Student: What surface does this antibody Fv cover on its target, a SiaC family regulatory phosphoprotein domain-containing protein from unclassified Bacteroidota?

The target sequence is: MRKLIIDQTLNSPRVIFDPEINRFEISGESRPSDVATFYLEILKWFDDYASYLNKSQELKEPVVFNFDLEYFNSSSAKYILDFVKQIGDVRSKGKNLAIKWHYDKDDLDMLQVGHEMSKISRTPFDYVQKDIE

The starting design is: VH: DVQLQESGPSLVKPSQTLSLTCSVTGDSIDIGRLSWIRKFPGNRLEYMGYVKYSGSTYYNPSLKSRISITRDTSKNQYYLDLNSVTTEDTATYYCANLARGYWGQGTLVTVSA VL: DIVLTQSPATLSVTPGNSVSLSCRASQSVLFFLHWYQQKSHESPRLLIKYTSQLASGIPSRFSGSGSGTDFTLSINSVETEDFGMYFCQQRNYRHYTFGGGTKLEIK

Computed backbone of the complex, before any changes:
Amino acid sequence: MRKLIIDQTLNSPRVIFDPEINRFEISGESRPSDVATFYLEILKWFDDYASYLNKSQELKEPVVFNFDLEYFNSSSAKYILDFVKQIGDVRSKGKNLAIKWHYDKDDLDMLQVGHEMSKISRTPFDYVQKDIE
Amino acid sequence: DVQLQESGPSLVKPSQTLSLTCSVTGDSIDIGRLSWIRKFPGNRLEYMGYVKYSGSTYYNPSLKSRISITRDTSKNQYYLDLNSVTTEDTATYYCANLARGYWGQGTLVTVSA
Amino acid sequence: DIVLTQSPATLSVTPGNSVSLSCRASQSVLFFLHWYQQKSHESPRLLIKYTSQLASGIPSRFSGSGSGTDFTLSINSVETEDFGMYFCQQRNYRHYTFGGGTKLEIK
């Protein structure tokens, strides 16, 4: 299964989806000028990964998608929600996938957004509080 | 319960700095964004910016050259400084924790010669 | 800036009847739309968060709906305590914006 590596920019997050080392992270700020191009690459990759998982391969360890975003605008939020829904769909079919939603201890807005995305996607999240110092 | 209270002068002269304090009290001090919002005559609300407990800030671009929002975590106090005020800065000023829906009572500041 | 346009500017209603207040955004705010009530000489009071969630302590006669750019606050069976100003607010960016308000008054 191919990995997806996208370097961080001032406007777009870093993406590291690497099945070989079981590392799945998106981090940084998300306000890309071409939000569709950025996120459709992620969604395409995940569609390929979901197909790969369906080929009778059993996960030896949980696959945990880490959402570690400092900020994202509403156009990004739409695509993030779509991605979370797709993870949730694969999880509901019995694959051992999980979502960890990271937030700063002093940024309760990010935590509340995570709760809303979990509710809308009908997918449970684990929440990871980061220290503020 | 958490309580927020604005304090400071009610009258400021043009070209001076408007300085306000927000005092946070209660059983459990919420660690989140502390925002400043102002309401102009005519009921227009303007978001001014926030400070996080860590000291990280965000400022409304229209105010960026004149505004400073700071805090003293040992006193549970947050501060608004707005430099070079004009009569257009006359407003009721609120501090708030928007995520929790907590607002101070507001303080009217008049900028007049 | 994301501009929020509220309509109508004033809404007259007889207590017991139901009303709907509109908020339109100049660009999509997804579900990041909140509603506040403000009575004379009081601070704003959060009613609805994230489009449709009732804030703590708010009566169930209040409800919110919509998505993207079009949002509605509904009040079923308006009570005399409900008269006042209503503002929408978006929190989609770090720079938050408010609508111009709708005054709900007795008919």
């Amino acid at each position: 299964m191919r990995k997806l590596i996208i370097d961080q920019t001032l406007n777009s997050p870093r993406v590291i989806f690497d099945p070989e080392i079981n590392r799945f992270e998106i981090s940084g700020e998300s306000r890309p000028s071409d939000v569709a191009t950025f996120y459709l690459e992620i969604l395409k990759w995940f569609d390929d990964y979901a197909s790969y998982l369906n080929k009778s391969q059993e996960l030896k360890e949980p696959v945990v998608f880490n959402f570690d975003l400092e900020y994202f605008n509403s156009s990004s939020a739409k695509y993030i929600l779509d991605f979370v829904k797709q993870i949730g769909d694969v999880r509901s079919k019995g694959k051992n996938l999980a979502i960890k939603w990271h937030y700063d201890k002093d940024d309760l807005d990010m935590l509340q957004v995570g709760h809303e995305m979990s509710k809308i996607s009908r997918t449970p999240f684990d929440y990871v509080q980061k220290d503020i110092e | 319960d958490v309580q927020l209270q604005e304090s400071g002068p009610s009258l400021v002269k043009p070209s001076q700095t408007l300085s306000l304090t927000c005092s946070v009290t209660g059983d459990s001090i919420d660690i989140g964004r502390l925002s400043w919002i102002r309401k102009f005559p005519g009921n227009r609300l303007e978001y001014m910016g926030y400070v996080k407990y860590s000291g990280s800030t965000y400022y409304n671009p229209s105010l960026k050259s004149r505004i400073s929002i700071t805090r003293d975590t040992s006193k549970n106090q947050y501060y608004l400084d707005l430099n070079s005020v004009t009569t257009e800065d006359t407003a009721t000023y609120y501090c708030a924790n928007l995520a929790r829906g907590y607002w101070g009572q507001g303080t009217l500041v008049t900028v007049s010669a | 800036d994301i501009v929020l346009t509220q309509s109508p500017a004033t809404l007259s209603v007889t207590p017991g009847n139901s009303v709907s207040l509109s908020c339109r955004a100049s660009q999509s705010v997804l579900f990041f739309l909140h509603w506040y009530q403000q009575k004379s000489h009081e601070s704003p009071r959060l009613l609805i968060k994230y489009t449709s969630q009732l804030a703590s302590g708010i009566p169930s006669r209040f409800s919110g709906s919509g998505s993207g750019t079009d949002f509605t606050l509904s009040i079923n069976s308006v009570e005399t305590e409900d008269f006042g100003m209503y503002f929408c607010q978006q929190r989609n960016y770090r720079h938050y914006t408010f609508g111009g308000g709708t005054k709900l008054e007795i008919k």

Tutor: It covers a helical face, including target Ala77, Val113, Met117 and Ile120, and the neighbouring loops around Tyr71 and Asp106. Numbering runs sequentially along each chain, without an antibody scheme. All structures and outcomes here are predictions, with no measured affinity behind them. Each candidate is compared with its parent, the best design so far.

Student: Light Phe31, in CDR-L1, rests against target Glu116, Met117 and Ile120. What does Phe31Lys do?

Tutor: Predicted binding is greatly reduced, and the model cannot place the antibody reliably. Lysine probably makes a poor cover for the nonpolar methionine and isoleucine, even with a glutamate nearby.

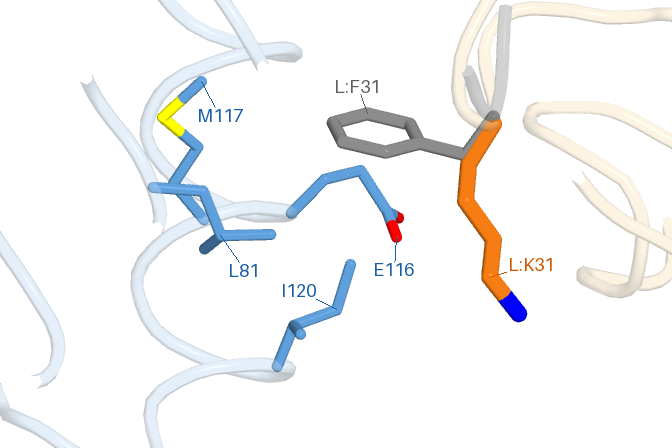
Light Phe31Lys is overlaid on the parent's pose near target Leu81, Glu116, Met117 and Ile120, with the old side chain gray, the new one orange and target residues blue. Each close-up shows one of several predicted models, with close polar atoms joined by dashes; the text counts only contacts that most of the models share.

Student: Light Asn92, in CDR-L3, hydrogen-bonds to the backbone of target Ser74. How does Asn92Tyr fare?

Tutor: It ranks far lower, with no trustworthy pose to inspect. A large ring may not fit where a short polar side chain approaches the target's backbone.

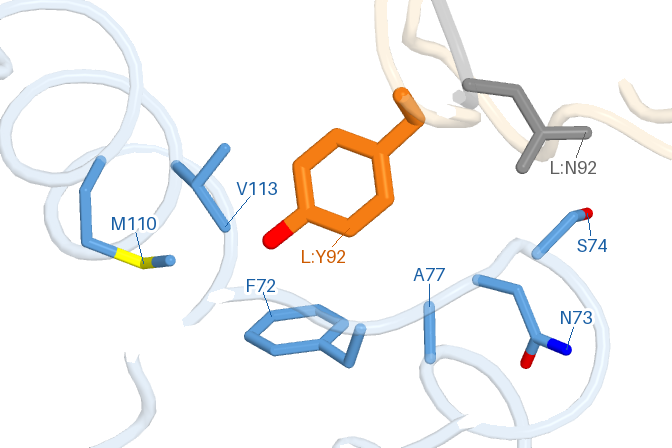
Light Asn92Tyr is shown with target Phe72, Asn73, Ser74 and Ala77.

Student: Heavy Lys52, in CDR-H2, forms salt bridges with target Asp104 and Asp106. What about Lys52Arg?

Tutor: Predicted binding is improved, and this becomes the parent. Arginine keeps both bridges, while heavy Ala99 gains contact with target Leu108. The broad guanidinium group may span the carboxylates better than lysine's amine.

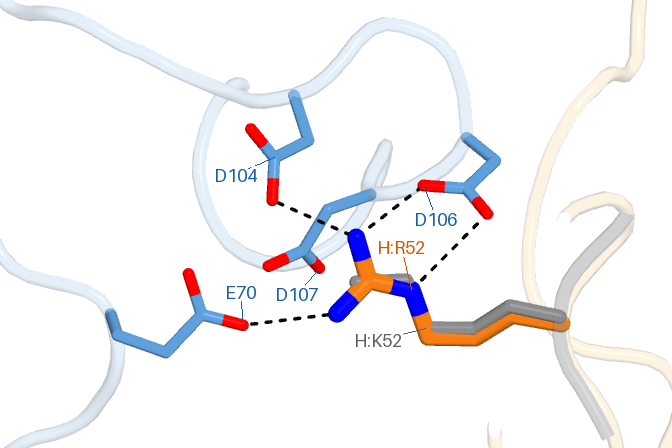
Heavy Lys52Arg is shown with target Glu70, Asp104, Asp106 and Asp107.

Student: Suppose heavy Gly32Leu/light Tyr93Leu. The CDR-H1 glycine grazes target Asp106 and Leu108, and the CDR-L3 tyrosine lies against Tyr71, Asp109 and Met110.

Tutor: The pair is predicted to be neutral, so the parent stays. Light Leu93 adds target Phe72, but heavy Arg33 loses its bridge to target Asp109, and heavy Ser54 a backbone hydrogen bond to Asp106. Gains and losses may cancel.

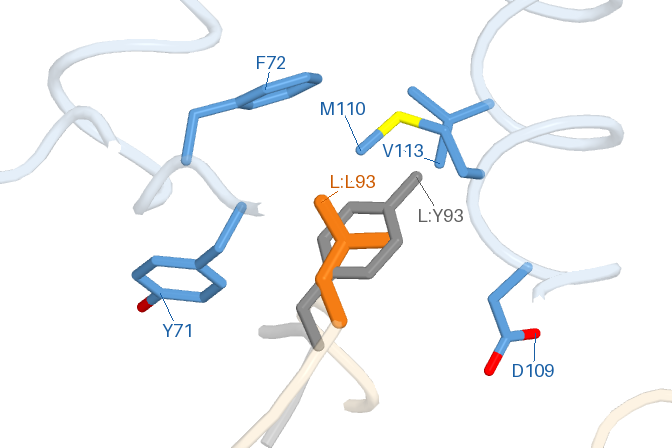
Light Tyr93Leu is shown with target Tyr71, Phe72, Asp109 and Met110.

Student: And light Asn92Asp/Tyr93Leu? The asparagine touches target Asn73 and bonds to Ser74, and the tyrosine sits as before.

Tutor: This candidate ranks higher, and both changes carry forward. Light Asp92 and His95 hydrogen-bond to target Tyr71, while light Leu93 reaches target Phe72 and Val113 as well as the tyrosine's partners. A branched aliphatic side chain plausibly suits this largely nonpolar patch, but neither change can take the credit alone.

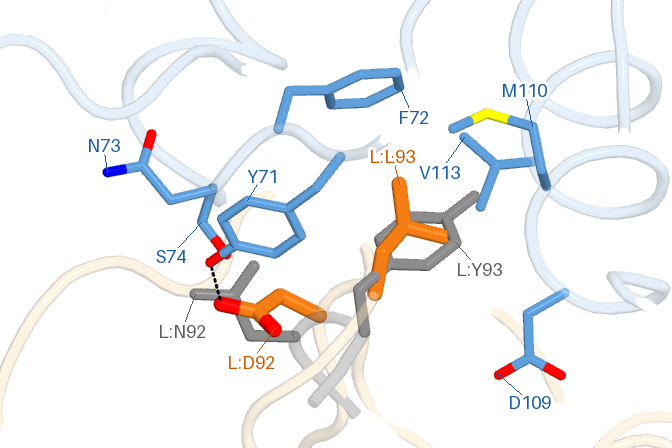
Light Asn92Asp/Tyr93Leu is shown with target Tyr71, Phe72, Ser74, Met110 and Val113.

Student: Heavy Ala99, in CDR-H3, touches target Leu108 and makes a backbone hydrogen bond to Gln112. What comes of Ala99Pro?

Tutor: It is inferior by the score. Proline keeps the hydrogen bond but leans on target Asp109 instead of Leu108. Farther off, light Phe31 gains target Leu81 and loses Met117, so the rigid ring may shift how the antibody sits.

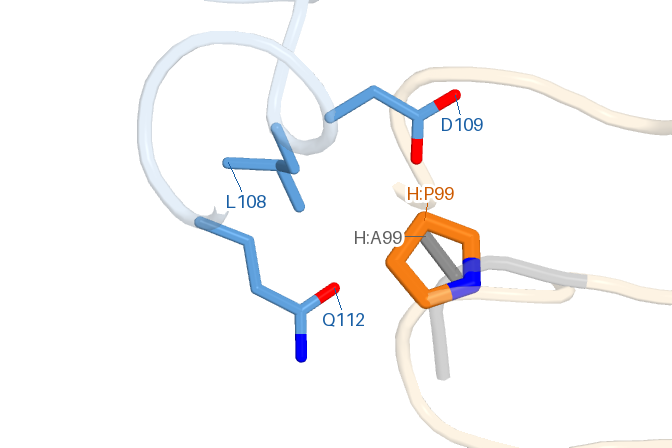
Heavy Ala99Pro is shown with target Leu108, Asp109 and Gln112.

Student: Light Tyr96, in CDR-L3, hydrogen-bonds to target Asp109. What happens with Tyr96His?

Tutor: Predicted binding is essentially unchanged, and the parent stands. Histidine makes no lasting target contact, and light His95 loses its bond to target Tyr71. These exposed polar contacts seem dispensable, perhaps because water can replace them.

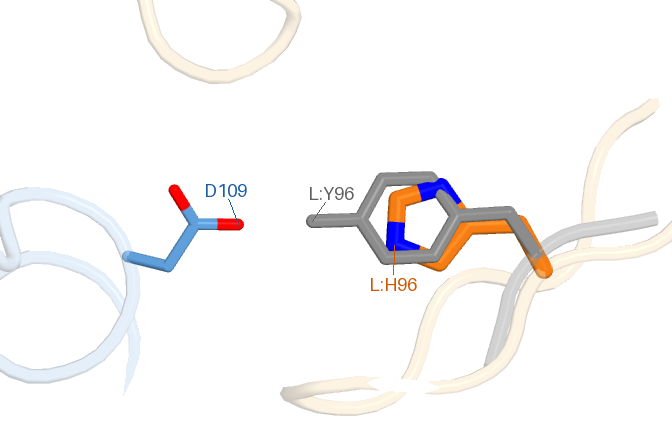
Light Tyr96His is shown with target Asp109.

Student: Light Lys49, in the framework, just brushes target Gln112. How about Lys49Gly?

Tutor: It ranks level with the parent and is not kept. Glycine has no persistent contact with the target. Light Gln53 loses its bond to target Glu116, while heavy Tyr53 gains a backbone bond to Asp106. The lysine apparently contributes little.

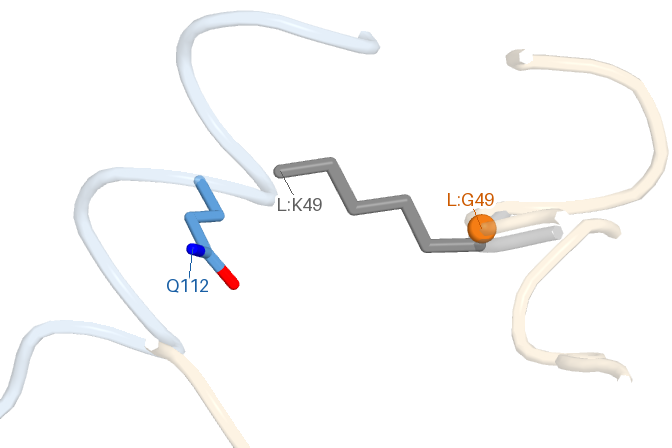
Light Lys49Gly is shown with target Gln112.

Student: Take light Phe32Leu/Tyr96Asn. The CDR-L1 phenylalanine covers target Ser74, Ala77 and Val113, and the tyrosine bonds to Asp109.

Tutor: The combination is superior by the score and becomes the parent. Light Leu32 retains only target Ser74, and light Asn96 holds no steady contact. However, light Leu30 and Phe31 both gain target Leu81. Smaller side chains may let CDR-L1 settle onto the helices, though this candidate cannot say which change matters.

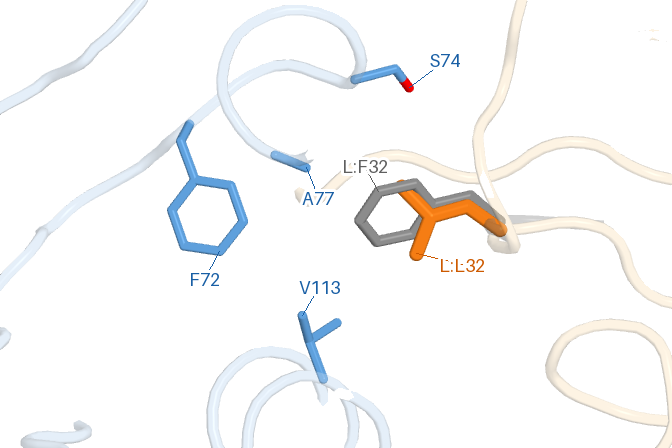
Light Phe32Leu is shown with target Phe72, Ser74, Ala77 and Val113.

Student: What does heavy Gly32Leu do by itself? The glycine now only skims target Asp106.

Tutor: It is predicted to be deleterious. Leucine finds no stable partner, and heavy Arg33, Arg52 and Ser54 lose contacts with target Asp109, Asp107 and Asp106, respectively. Bulk here may disturb the neighbouring residues. Light Tyr93Leu could have masked that cost earlier, although the parent was different.

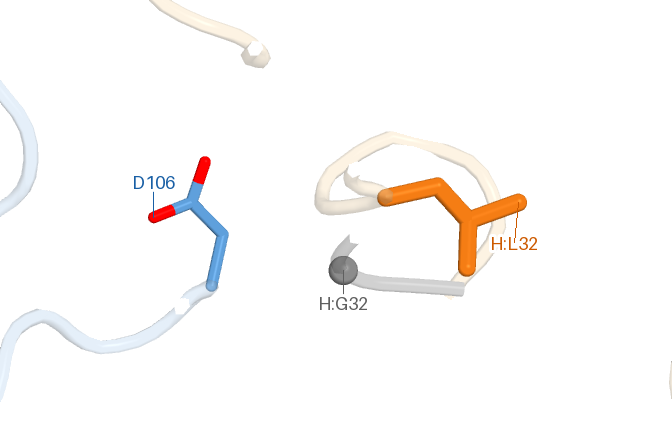
Heavy Gly32Leu is shown with target Asp106.

Student: How does heavy Ala99Pro do on this parent, where alanine still meets target Leu108 and bonds to Gln112?

Tutor: It ranks lower. Proline touches target Leu108 and Asp109, but the bond to Gln112 disappears, as do some heavy-chain contacts with the aspartates. That bond survived in the earlier proline candidate, so a constrained loop is a likelier common cause than its loss.

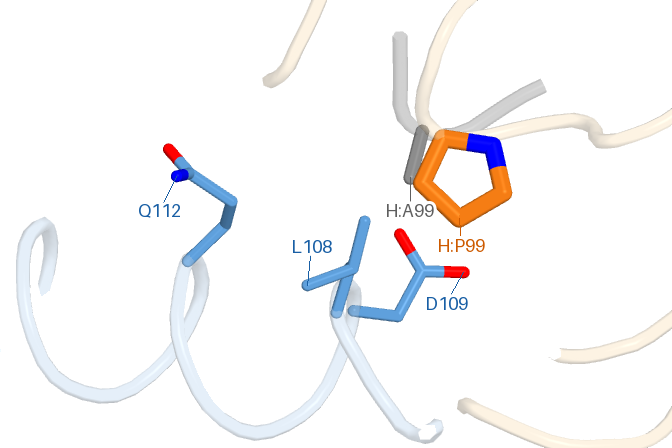
Heavy Ala99Pro is shown with target Leu108, Asp109 and Gln112.

Student: Consider light Phe31Asn/Leu93Phe. The phenylalanine now spans target Leu81, Val113, Glu116, Met117 and Ile120, and the leucine contacts Tyr71, Phe72, Asp109, Met110 and Val113.

Tutor: Predicted binding is sharply reduced. Light Asn31 is left with a hydrogen bond to target Glu116, whereas light Phe93 keeps the leucine's partners and adds Asp107. Given the lysine result, uncovering the nonpolar patch is the likely cause, but Leu93Phe may contribute.

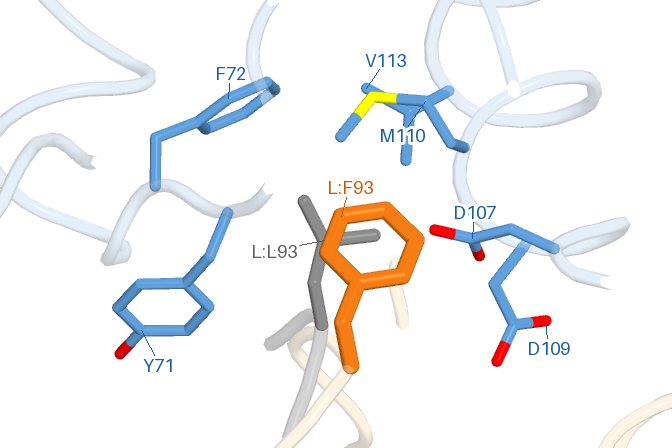
Light Leu93Phe is shown with target Tyr71, Phe72, Asp107, Met110 and Val113.

Student: Heavy Ser56, in CDR-H2, has no regular target contact. What is the effect of Ser56Lys?

Tutor: The change is predicted to be neutral and is left behind. Heavy Lys56 and Arg52 both form salt bridges with target Glu70. At the rim, such pairing may barely repay the cost of shedding water and fixing flexible side chains.

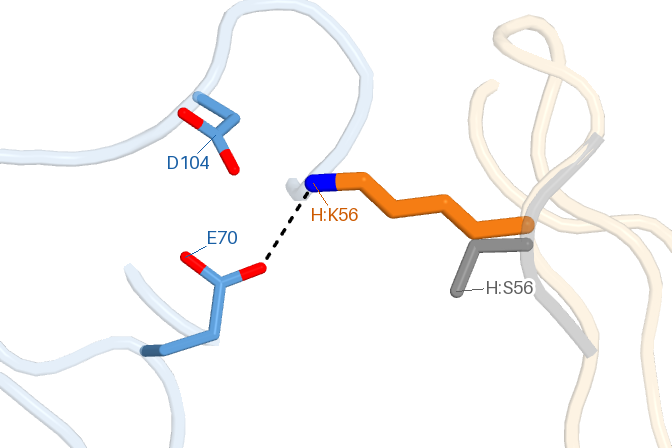
Heavy Ser56Lys is shown with target Glu70 and Asp104.

Student: What about heavy Ile31Val/Ala99Pro? The CDR-H1 isoleucine has no steady contact in this parent, and the alanine still meets target Leu108 and Gln112.

Tutor: The candidate is inferior by the score. Heavy Val31 also stays clear of the target, and Pro99 again touches target Leu108 and Asp109 without bonding to Gln112. Proline alone ranks lower on this parent, so it probably accounts for the result.

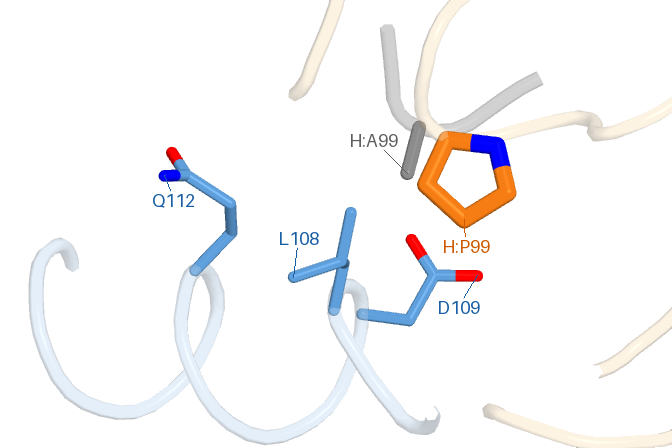
Heavy Ala99Pro is shown with target Leu108, Asp109 and Gln112.

Student: Heavy Ile29, in CDR-H1, does not consistently reach the target. How does Ile29Asp compare?

Tutor: Predicted binding is unchanged, and so is the parent. Aspartate forms no lasting contact either, even with target Lys105 in the vicinity, so the position seems to lie outside the interface.

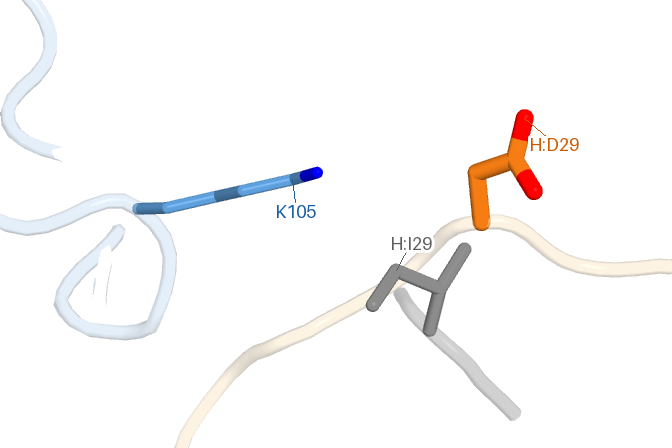
Heavy Ile29Asp is shown with target Lys105.

Student: Light Leu32 touches target Ser74. What follows from reverting it, with Leu32Phe?

Tutor: It ranks about the same, so leucine stays. The ring regains target Ala77 and Val113, while light Leu30 loses target Leu81 and light Asp92 loses Tyr71. Either residue seems acceptable. This hints that light Tyr96Asn mattered in the earlier pair, though its contacts do not explain why, and histidine there was neutral.

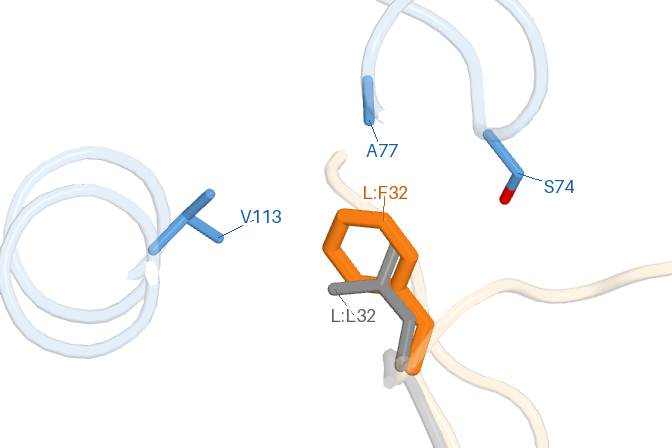
Light Leu32Phe is shown with target Ser74, Ala77 and Val113.

Student: And heavy Arg33Leu/light Phe31Trp? The CDR-H1 arginine bridges to target Asp107 and touches Asp109, while the phenylalanine covers the helical patch around Met117.

Tutor: The pair is predicted to be strongly deleterious. Heavy Leu33 merely grazes target Asp106, and heavy Ser54 loses its bonds to that residue. Light Trp31 keeps the patch except for target Val113. Removing a positive charge among aspartates is a plausible cause, but the larger ring may share the blame.

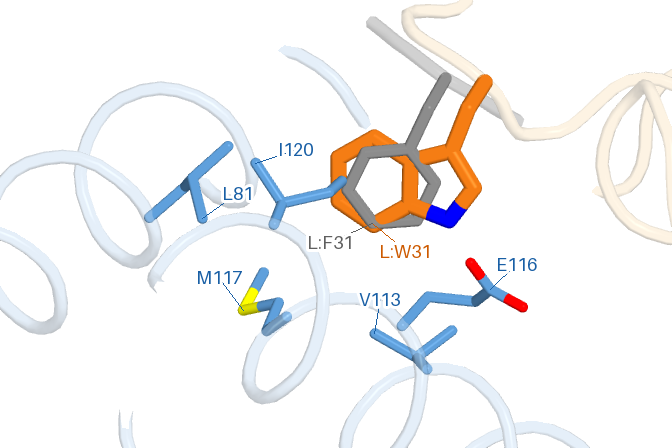
Light Phe31Trp is shown with target Leu81, Val113, Glu116, Met117 and Ile120.

Student: Which design comes out best overall?

Tutor: The one carrying heavy Lys52Arg and light Phe32Leu/Asn92Asp/Leu93 in place of Tyr93, together with light Tyr96Asn. It ranks far higher than the start, and its interface is predicted with confidence.

Its sequence is: VH: DVQLQESGPSLVKPSQTLSLTCSVTGDSIDIGRLSWIRKFPGNRLEYMGYVRYSGSTYYNPSLKSRISITRDTSKNQYYLDLNSVTTEDTATYYCANLARGYWGQGTLVTVSA VL: DIVLTQSPATLSVTPGNSVSLSCRASQSVLFLLHWYQQKSHESPRLLIKYTSQLASGIPSRFSGSGSGTDFTLSINSVETEDFGMYFCQQRDLRHNTFGGGTKLEIK

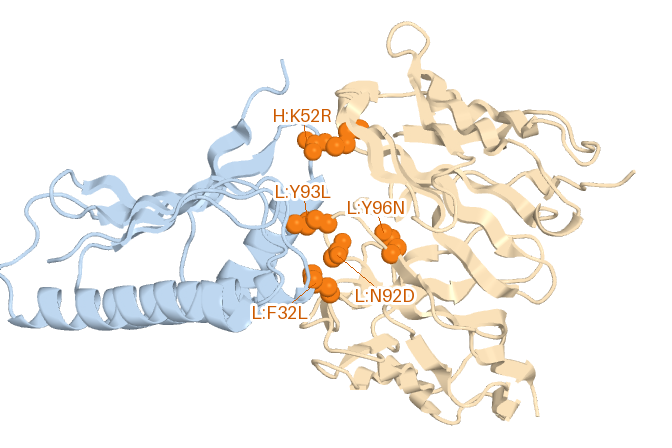
The whole final complex is shown with the target pale blue, the binder pale orange and side chains that differ from the start as orange spheres.

Student: So what does this target want from a binder?

Tutor: The predictions favor nonpolar cover on the helices and positive charge at the acidic loop. Light position 31 is best served, among the residues tried, by phenylalanine over target Leu81, Val113, Met117 and Ile120. Arginine at heavy 52 outranks lysine against target Asp104 and Asp106, and heavy Arg33, paired with target Asp107, looks worth keeping.

Around target Tyr71, Phe72 and Met110, they favor a short polar aspartate at light 92 together with leucine at light 93. Light 32 accepts leucine or phenylalanine, and asparagine at light 96 may help indirectly.

They argue against lysine, and probably other polar residues, at light 31, a bulky ring at light 92, leucine in place of heavy Gly32, and proline at heavy 99. An extra salt bridge at the rim brings no clear predicted gain.